# Nanobody variants against the RecU resolvase

The target is RecU from Eubacteriales, an enzyme that resolves Holliday junctions in DNA. The binding site lies in the C-terminal half of the sequence shown and combines helices, strands and loops, including the chain's tail.

Target sequence: MANVGKQFEADFKDSIPKDVYCLRLTDSAIGFDVAASTQRFAPKSPYDYVLYKKPMMYALELKSIGTTALSFEGKTPTIKPHQLKNLRKAALHCVAGFIINFRKSNNTYFLSIQAFDEITNYGMFGKKSISELDIVKSGKAVIIPSRIKKVRSSYDLSELFKLAI

Starting nanobody (VHH): QVQLQESGGGLVQPGGSLRLSCAASGFTFSRYYMYWVRQAPEKGLEWVSTITGNGGTTYYADSVKGRFTVSRDNAKNTLYLQMNSLKPEDAAQYYCAKYDYTAFGGATTYRGQGTQVTVSS

The two are predicted to dock like this:
Amino acid sequence: MANVGKQFEADFKDSIPKDVYCLRLTDSAIGFDVAASTQRFAPKSPYDYVLYKKPMMYALELKSIGTTALSFEGKTPTIKPHQLKNLRKAALHCVAGFIINFRKSNNTYFLSIQAFDEITNYGMFGKKSISELDIVKSGKAVIIPSRIKKVRSSYDLSELFKLAI
Amino acid sequence: QVQLQESGGGLVQPGGSLRLSCAASGFTFSRYYMYWVRQAPEKGLEWVSTITGNGGTTYYADSVKGRFTVSRDNAKNTLYLQMNSLKPEDAAQYYCAKYDYTAFGGATTYRGQGTQVTVSS
Repeated sequence: MANVGKQFEADFKDSIPKDVYCLRLTDSAIGFDVAASTQRFAPKSPYDYVLYKKPMMYALELKSIGTTALSFEGKTPTIKPHQLKNLRKAALHCVAGFIINFRKSNNTYFLSIQAFDEITNYGMFGKKSISELDIVKSGKAVIIPSRIKKVRSSYDLSELFKLAI
Repeated sequence: QVQLQESGGGLVQPGGSLRLSCAASGFTFSRYYMYWVRQAPEKGLEWVSTITGNGGTTYYADSVKGRFTVSRDNAKNTLYLQMNSLKPEDAAQYYCAKYDYTAFGGATTYRGQGTQVTVSS
């Protein structure tokens, strides 16, 4: 298995209960659009997943990281500016944020975009990354318990689905 | 219905040890990270330590690292803080805490009434 980030996404997807509507969003190809002869440009997908468990919609960006922190500023940040912009827009209407897997500790969190902004102080005071310790100290993340089934992981999403509007 | 009750505080001399306990009820204890926080007179709340739901990862403030050990017994719904090499600056009201999360970024903090730790020569 060469791509541990894709293994996390696959394990997450397989953990979604069947009574949850799941739409996996993928980017269209840029500069070469096989699906439509008249389209020269397709926008990037706003996030990785849309889930619906009545009555709540979830807009989720997945991150799996082998270090202790995710950068959101700098030359090649792990959290891209368009991801922040789109999650903030989604948060006006639904639960929106990140599912973050820290592989070193094997801990997984849902962090709402509002909690992200509060913890990072909206990017003020030179903050360029968010660490697992930052998330834990804040107490603002939903814990996503996991269980290893041989070499694959299974995630218990029940606490995510208990979030109230 | 969430209930947290701290105990085990007291008066100790510098360099002494104390073990705090927190009895929890009203929620599924093993599914939540548990926190120790403290408040000294005329100071704000200071984070001390956190432990994951299954006990697999522990986190400490730099000021207590190497001296304090957080643990939990999920069968007894009890959180512990072993405090060794106590210093006068550790004197505070100690609280255990948990958080309930909201859909839009807020969190409700639950904590007990606390237990007093006093360190004096």

Numbering is sequential along each chain and follows no antibody scheme. All structures and binding effects here are computed estimates that experiments would have to confirm. Each candidate is built on, and compared with, the best design so far, called the template. Edited residues always belong to the binder.

## CDR1, CDR2 and accompanying CDR3 positions

The first candidate is Tyr33→His + Gly105→Arg. Tyr33, in CDR1, hydrogen-bonds to the target's Tyr109 and rests against it, Val136 and Ile143. Gly105, in CDR3, skims the target around Ser112 and Glu118. The change seems to hurt predicted binding badly. No reliable bound structure emerges, and the two effects cannot be separated.

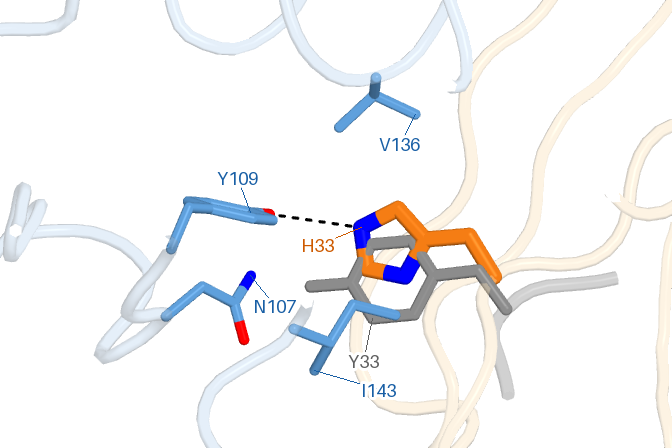
Tyr33→His, with the old side chain gray, the new one orange, and target Asn107, Tyr109, Val136 and Ile143 blue. These views use one predicted model apiece and draw its polar contacts as dashes; some don't hold up in repeat predictions, and the text doesn't count them.

Thr57→Ser alters a CDR2 residue that hydrogen-bonds to the target's Asn107. Predicted binding is flat against the template, which stays unchanged. Serine keeps the bond, suggesting that threonine's methyl group adds little.

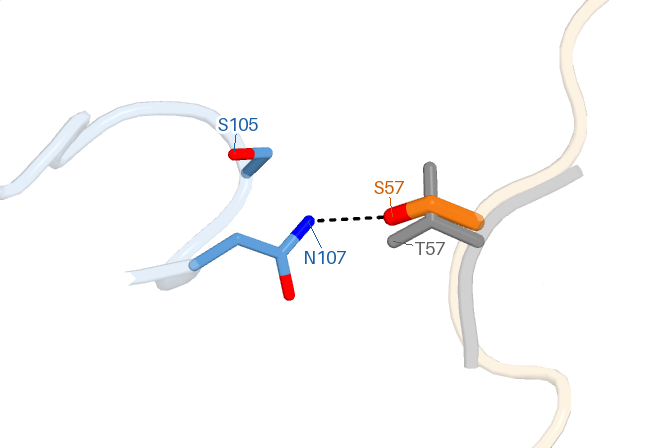
Thr57→Ser beside target Ser105 and Asn107.

In Tyr59→Phe + Tyr99→Val, CDR2's Tyr59 starts out hydrogen-bonded to target Asn107 and Glu132 and lying against Leu133 and Val136, while CDR3's Tyr99 touches target Gly139. The pair probably leaves modelled binding about as tight, and is not kept. Phe59 presses against target Glu132, Leu133 and Val136, and Val99 still meets Gly139. This packing may be enough, although position 59 loses its hydrogen bonds and binder Tyr32 loses its bond to target Glu159.

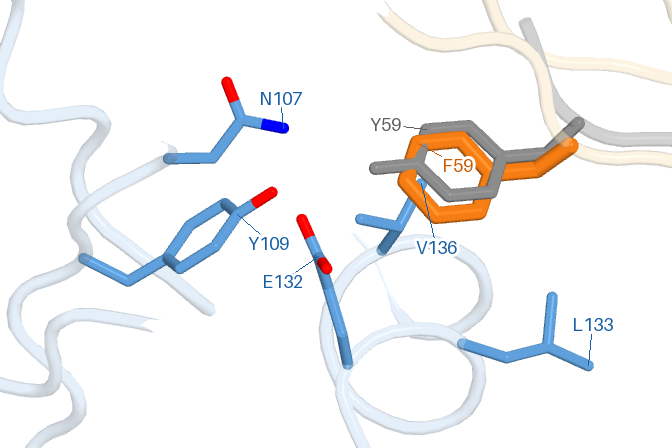
Tyr59→Phe among target Asn107, Glu132, Leu133 and Val136.

Thr52→Glu replaces a CDR2 residue that only grazes the target's Asn107. With this edit, the binder is predicted to bind more loosely. Its placement is uncertain, but a longer, charged side chain may be hard to accommodate here.

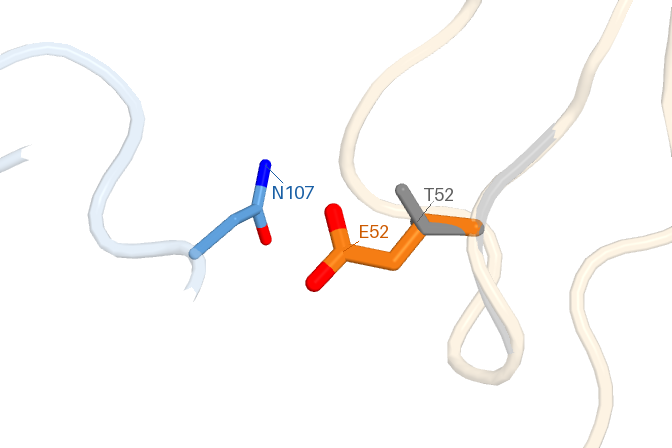
Thr52→Glu laid onto the template's pose, near target Asn107.

Tyr33→Leu removes the ring that meets target Tyr109, Val136 and Ile143. After this edit, the binder is expected to bind far more loosely. The new contacts are unresolved, but leucine has neither a flat ring nor a hydroxyl, so hydrophobicity alone appears insufficient.

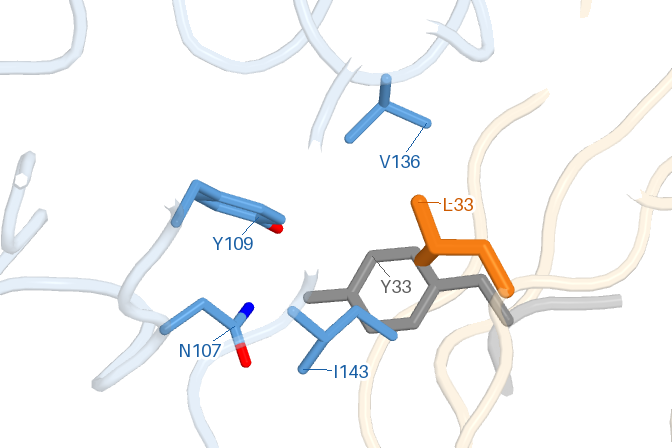
Tyr33→Leu facing target Tyr109, Val136 and Ile143.

## Around the target's Val136, Gly139 and tail

Tyr35→Val + Ala103→Met involves two backbone contacts. CDR1's Tyr35 leans on target Val136 and hydrogen-bonds to its backbone, while CDR3's Ala103 sits against target Ala164, bonded backbone to backbone. The binder's predicted grip is greatly loosened, with no dependable pose. Valine cannot supply tyrosine's hydrogen bond and methionine may crowd the tail, so either could be responsible.

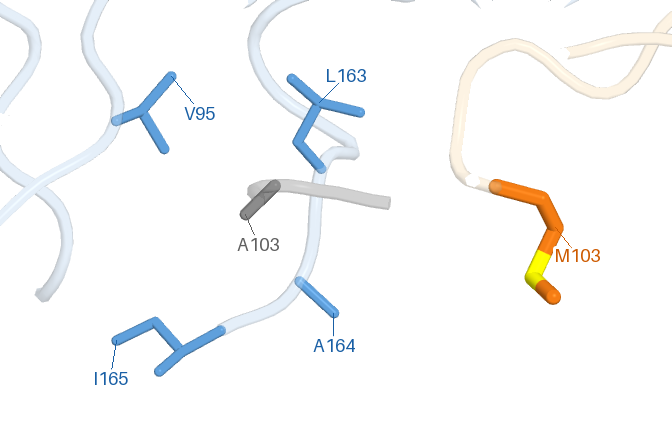
Ala103→Met laid onto the template's pose, by target Val95, Leu163, Ala164 and Ile165.

Thr50→Val + Ala103→Ile changes a CDR2 residue resting on target Val136, along with the alanine paired with target Ala164. The change seems to hurt computed binding. The binder's position is unclear, and either the lost hydroxyl at 50 or the added bulk at 103 might be the cause.

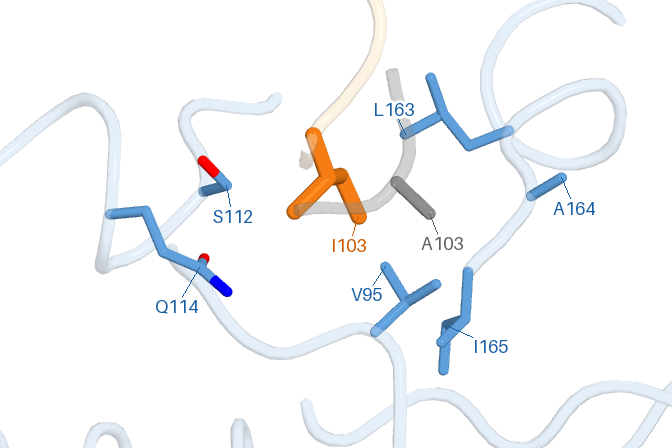
Ala103→Ile near target Val95, Gln114, Ala164 and Ile165.

Tyr99→Phe takes just the hydroxyl from the ring lying on target Gly139. Predicted binding is sharply down against the template. No trustworthy pose results, and the contacts do not explain the loss, since Tyr99 shows no hydrogen bond to the target.

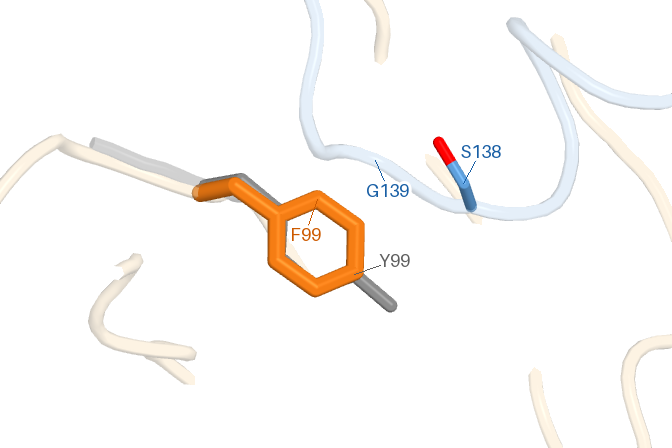
Tyr99→Phe laid onto the template's pose, beside target Ser138 and Gly139.

Tyr33→Gly + Gly105→Leu strips away the side chain bonded to target Tyr109 and adds one where CDR3 skims the surface. The pair probably leaves modelled binding weaker. No clear pose emerges. Losing the ring is a plausible cause, though the contacts do not show why the drop is milder than with Tyr33→Leu.

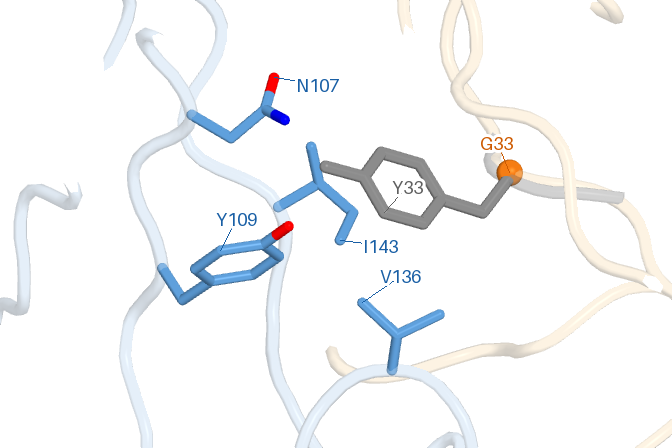
Tyr33→Gly laid onto the template's pose, facing target Tyr109, Val136 and Ile143.

Tyr99→Asn swaps the ring on target Gly139 for a small amide. With it in place, the binder is predicted to bind about as before, and the starting design remains the template. Asn99 only brushes Gly139, so close packing there seems dispensable.

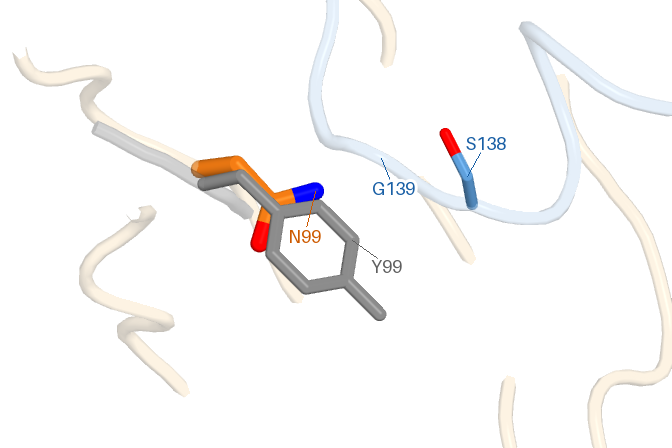
Tyr99→Asn beside target Ser138 and Gly139.

## CDR3 and the target's loops, with CDR2 position 57

Tyr101→Ser shrinks a CDR3 residue that lies against target Lys140 and Val142. After this edit, the binder is predicted to bind tighter, and the candidate becomes the template. Ser101 hydrogen-bonds to the backbone of target Lys140 and Ala141. Elsewhere, the backbone of binder Gly105 gains a bond to target Ser112, while binder Tyr32 loses its bond to target Glu159. A small side chain may let CDR3 settle closer to the loop.

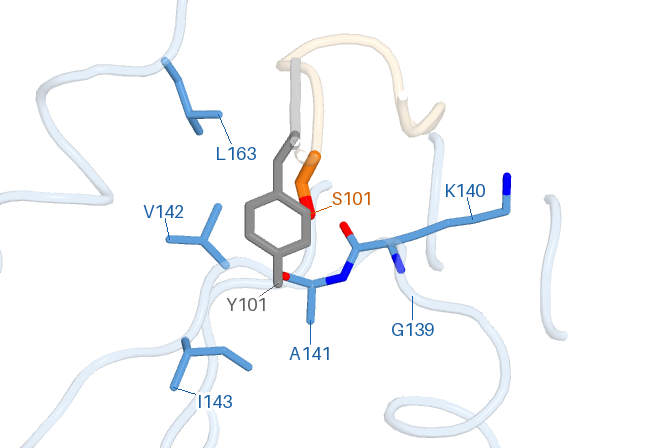
Tyr101→Ser along the target's Gly139 to Ile143 loop.

Thr57→Ser + Thr102→Met revisits the partner of target Asn107 and lengthens a CDR3 residue that grazes target Leu163. The modelled grip is tightened, and both edits carry forward. Ser57 keeps its bond, and Met102 lightly touches target Leu163 and Ala164. Binder Ala103 loses its packing against target Ile165, and binder Gly105 its bond to target Ser112. Since Thr57→Ser alone is neutral on the starting design, methionine is the likelier contributor, though the contacts hardly explain the gain.

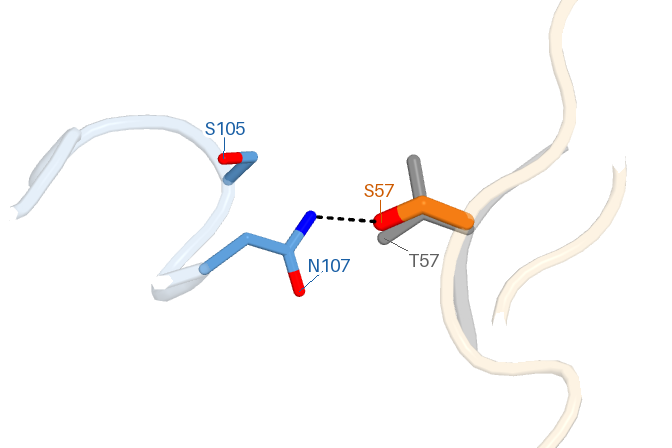
Thr57→Ser next to target Ser105 and Asn107.

Ser101→Ala + Thr109→Met lies wholly in CDR3. Ser101 bonds to the backbone of target Lys140 and Ala141 and touches Val142, whereas Thr109 has no lasting target contact. The change seems to help predicted binding, and both edits join the template. Ala101 nestles against Lys140 and Ala141, binder Met102 now rests on target Ala164, and Met109 finds no steady partner. Small size may matter more than hydrogen bonding at 101, but neither edit is tested alone.

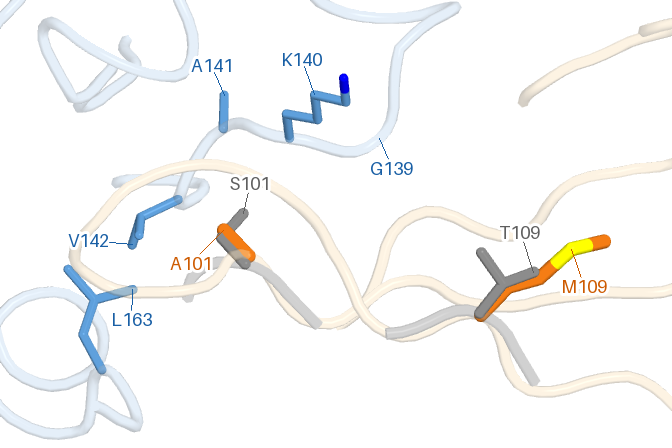
Ser101→Ala + Thr109→Met, with target Gly139 to Val142 and Leu163.

## The CDR3 tip and the CDR1 and CDR2 flanks

Phe104→Asp + Gly105→Tyr edits neighbours in CDR3. Phe104 sits against target Cys94, Val95, Gln114 and Ile165, while Gly105 skims target Ser112, Gln114, Ala115 and Glu118. Computed binding is far down against the template, and no reliable pose is found. Aspartate probably suits this largely nonpolar patch poorly, and tyrosine may lack room.

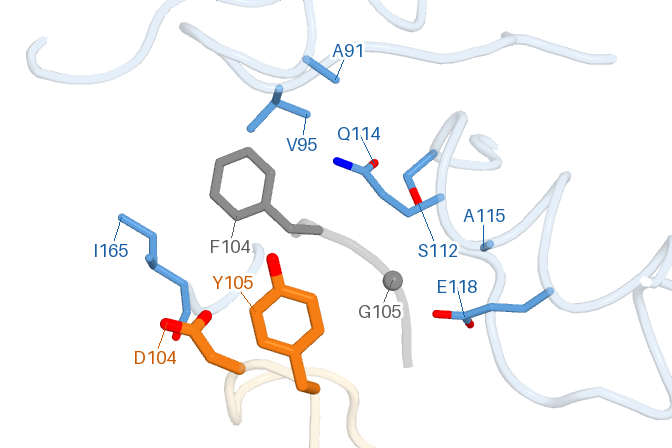
Phe104→Asp + Gly105→Tyr laid onto the template's pose, near target Val95, Gln114, Glu118 and Ile165.

Next is Arg31→Pro + Tyr59→Asn. CDR1's Arg31 forms salt bridges with target Asp156 and Glu159 and a hydrogen bond with Ser158. Tyr59 bonds to target Asn107 and Glu132 and covers Leu133 and Val136. The pair probably leaves modelled binding much weaker. The new contacts are uncertain, but the lost charge, proline's rigid backbone and the missing ring could each contribute.

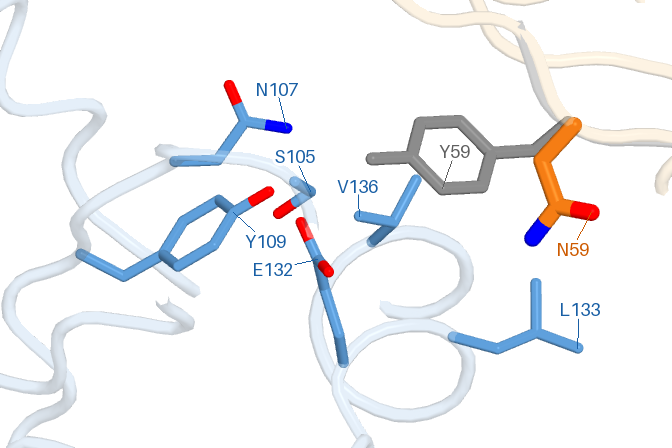
Tyr59→Asn laid onto the template's pose, among target Asn107, Glu132, Leu133 and Val136.

In Tyr99→Asn + Ala103→Val, the outgoing tyrosine touches target Gly139, and the alanine pairs with the backbone of target Ala164 while resting on Ile165. With both edits made, the binder is predicted to bind far more loosely. Asn99 hydrogen-bonds to the backbone of target Ala141, but Val103 holds no steady contact, and binder Ala101 and Met102 lose their packing. Because Tyr99→Asn alone is neutral on the starting design, suspicion falls on valine, whose branched side chain may displace CDR3.

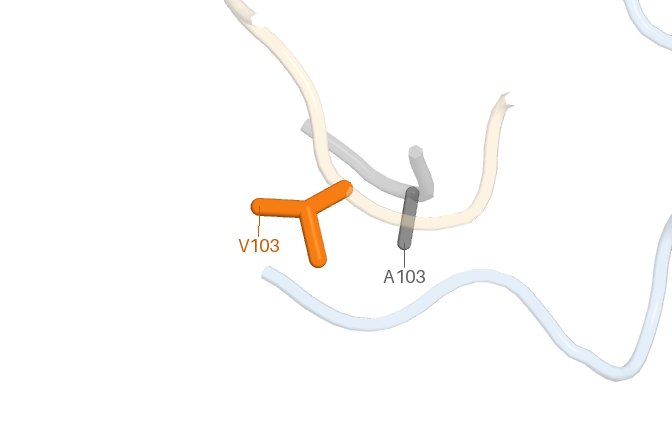
Ala103→Val, with the template laid onto the new pose and no target residue near enough to draw.

Tyr59→Gly + Gly106→Arg removes the ring over target Glu132, Leu133 and Val136 and replaces a CDR3 glycine whose backbone bonds to target Glu118. The predicted grip is greatly loosened, leaving no convincing pose. Lost packing at 59 or crowding at 106 could account for it.

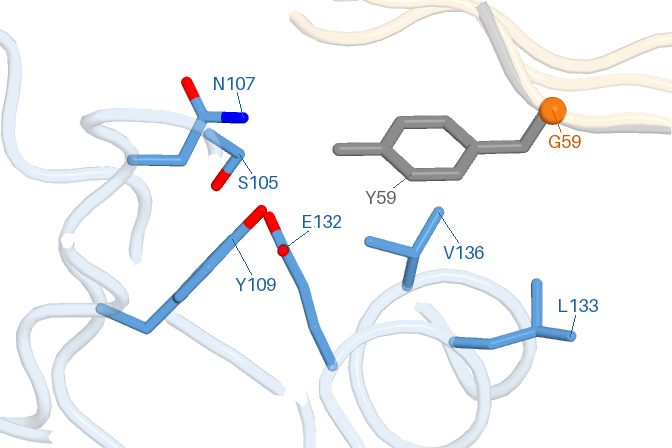
Tyr59→Gly laid onto the template's pose, among target Asn107, Glu132, Leu133 and Val136.

## The whole interface

The best design carries Thr57→Ser + Tyr101→Ala + Thr102→Met + Thr109→Met. Its predicted binding is far better than the starting design's, and its interface is modelled with confidence.

Final sequence: QVQLQESGGGLVQPGGSLRLSCAASGFTFSRYYMYWVRQAPEKGLEWVSTITGNGGSTYYADSVKGRFTVSRDNAKNTLYLQMNSLKPEDAAQYYCAKYDAMAFGGATMYRGQGTQVTVSS

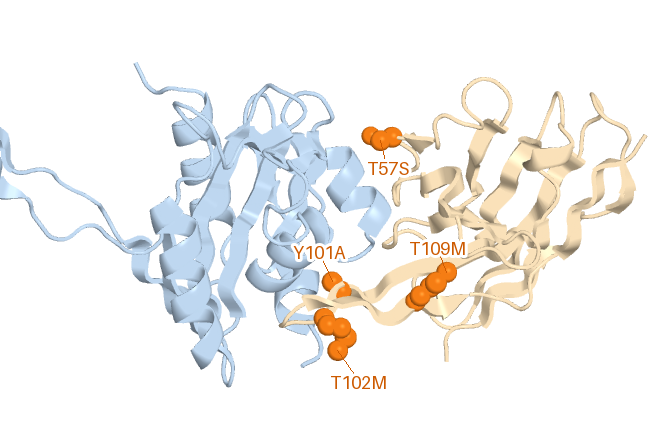
The final complex, with the target pale blue, the binder pale orange and side chains that differ from the start as orange spheres.

The predictions favor an aromatic face against the target's Tyr109, Ile143 and Glu132 to Lys137 helix, supplied by binder Tyr33, Tyr35, Trp47 and Tyr59 with support from Thr50. The evidence is clearest for Tyr33, while phenylalanine appears tolerable at 59. A small hydroxyl side chain at 57 bonds to target Asn107, and arginine at 31 complements target Asp156 and Glu159.

In CDR3, they favor a small residue at 101 against the target's Lys140 and Ala141, followed by methionine at 102, alanine at 103 and a nonpolar ring at 104 along the target's tail. Position 99 tolerates asparagine and apparently valine, yet not phenylalanine.

They disfavor replacing Tyr33, putting glutamate at 52 or aspartate at 104, removing the rings at 35 or 59, and enlarging 103, 105 or 106. Most of these cautions come from paired edits, so the share belonging to each position remains uncertain.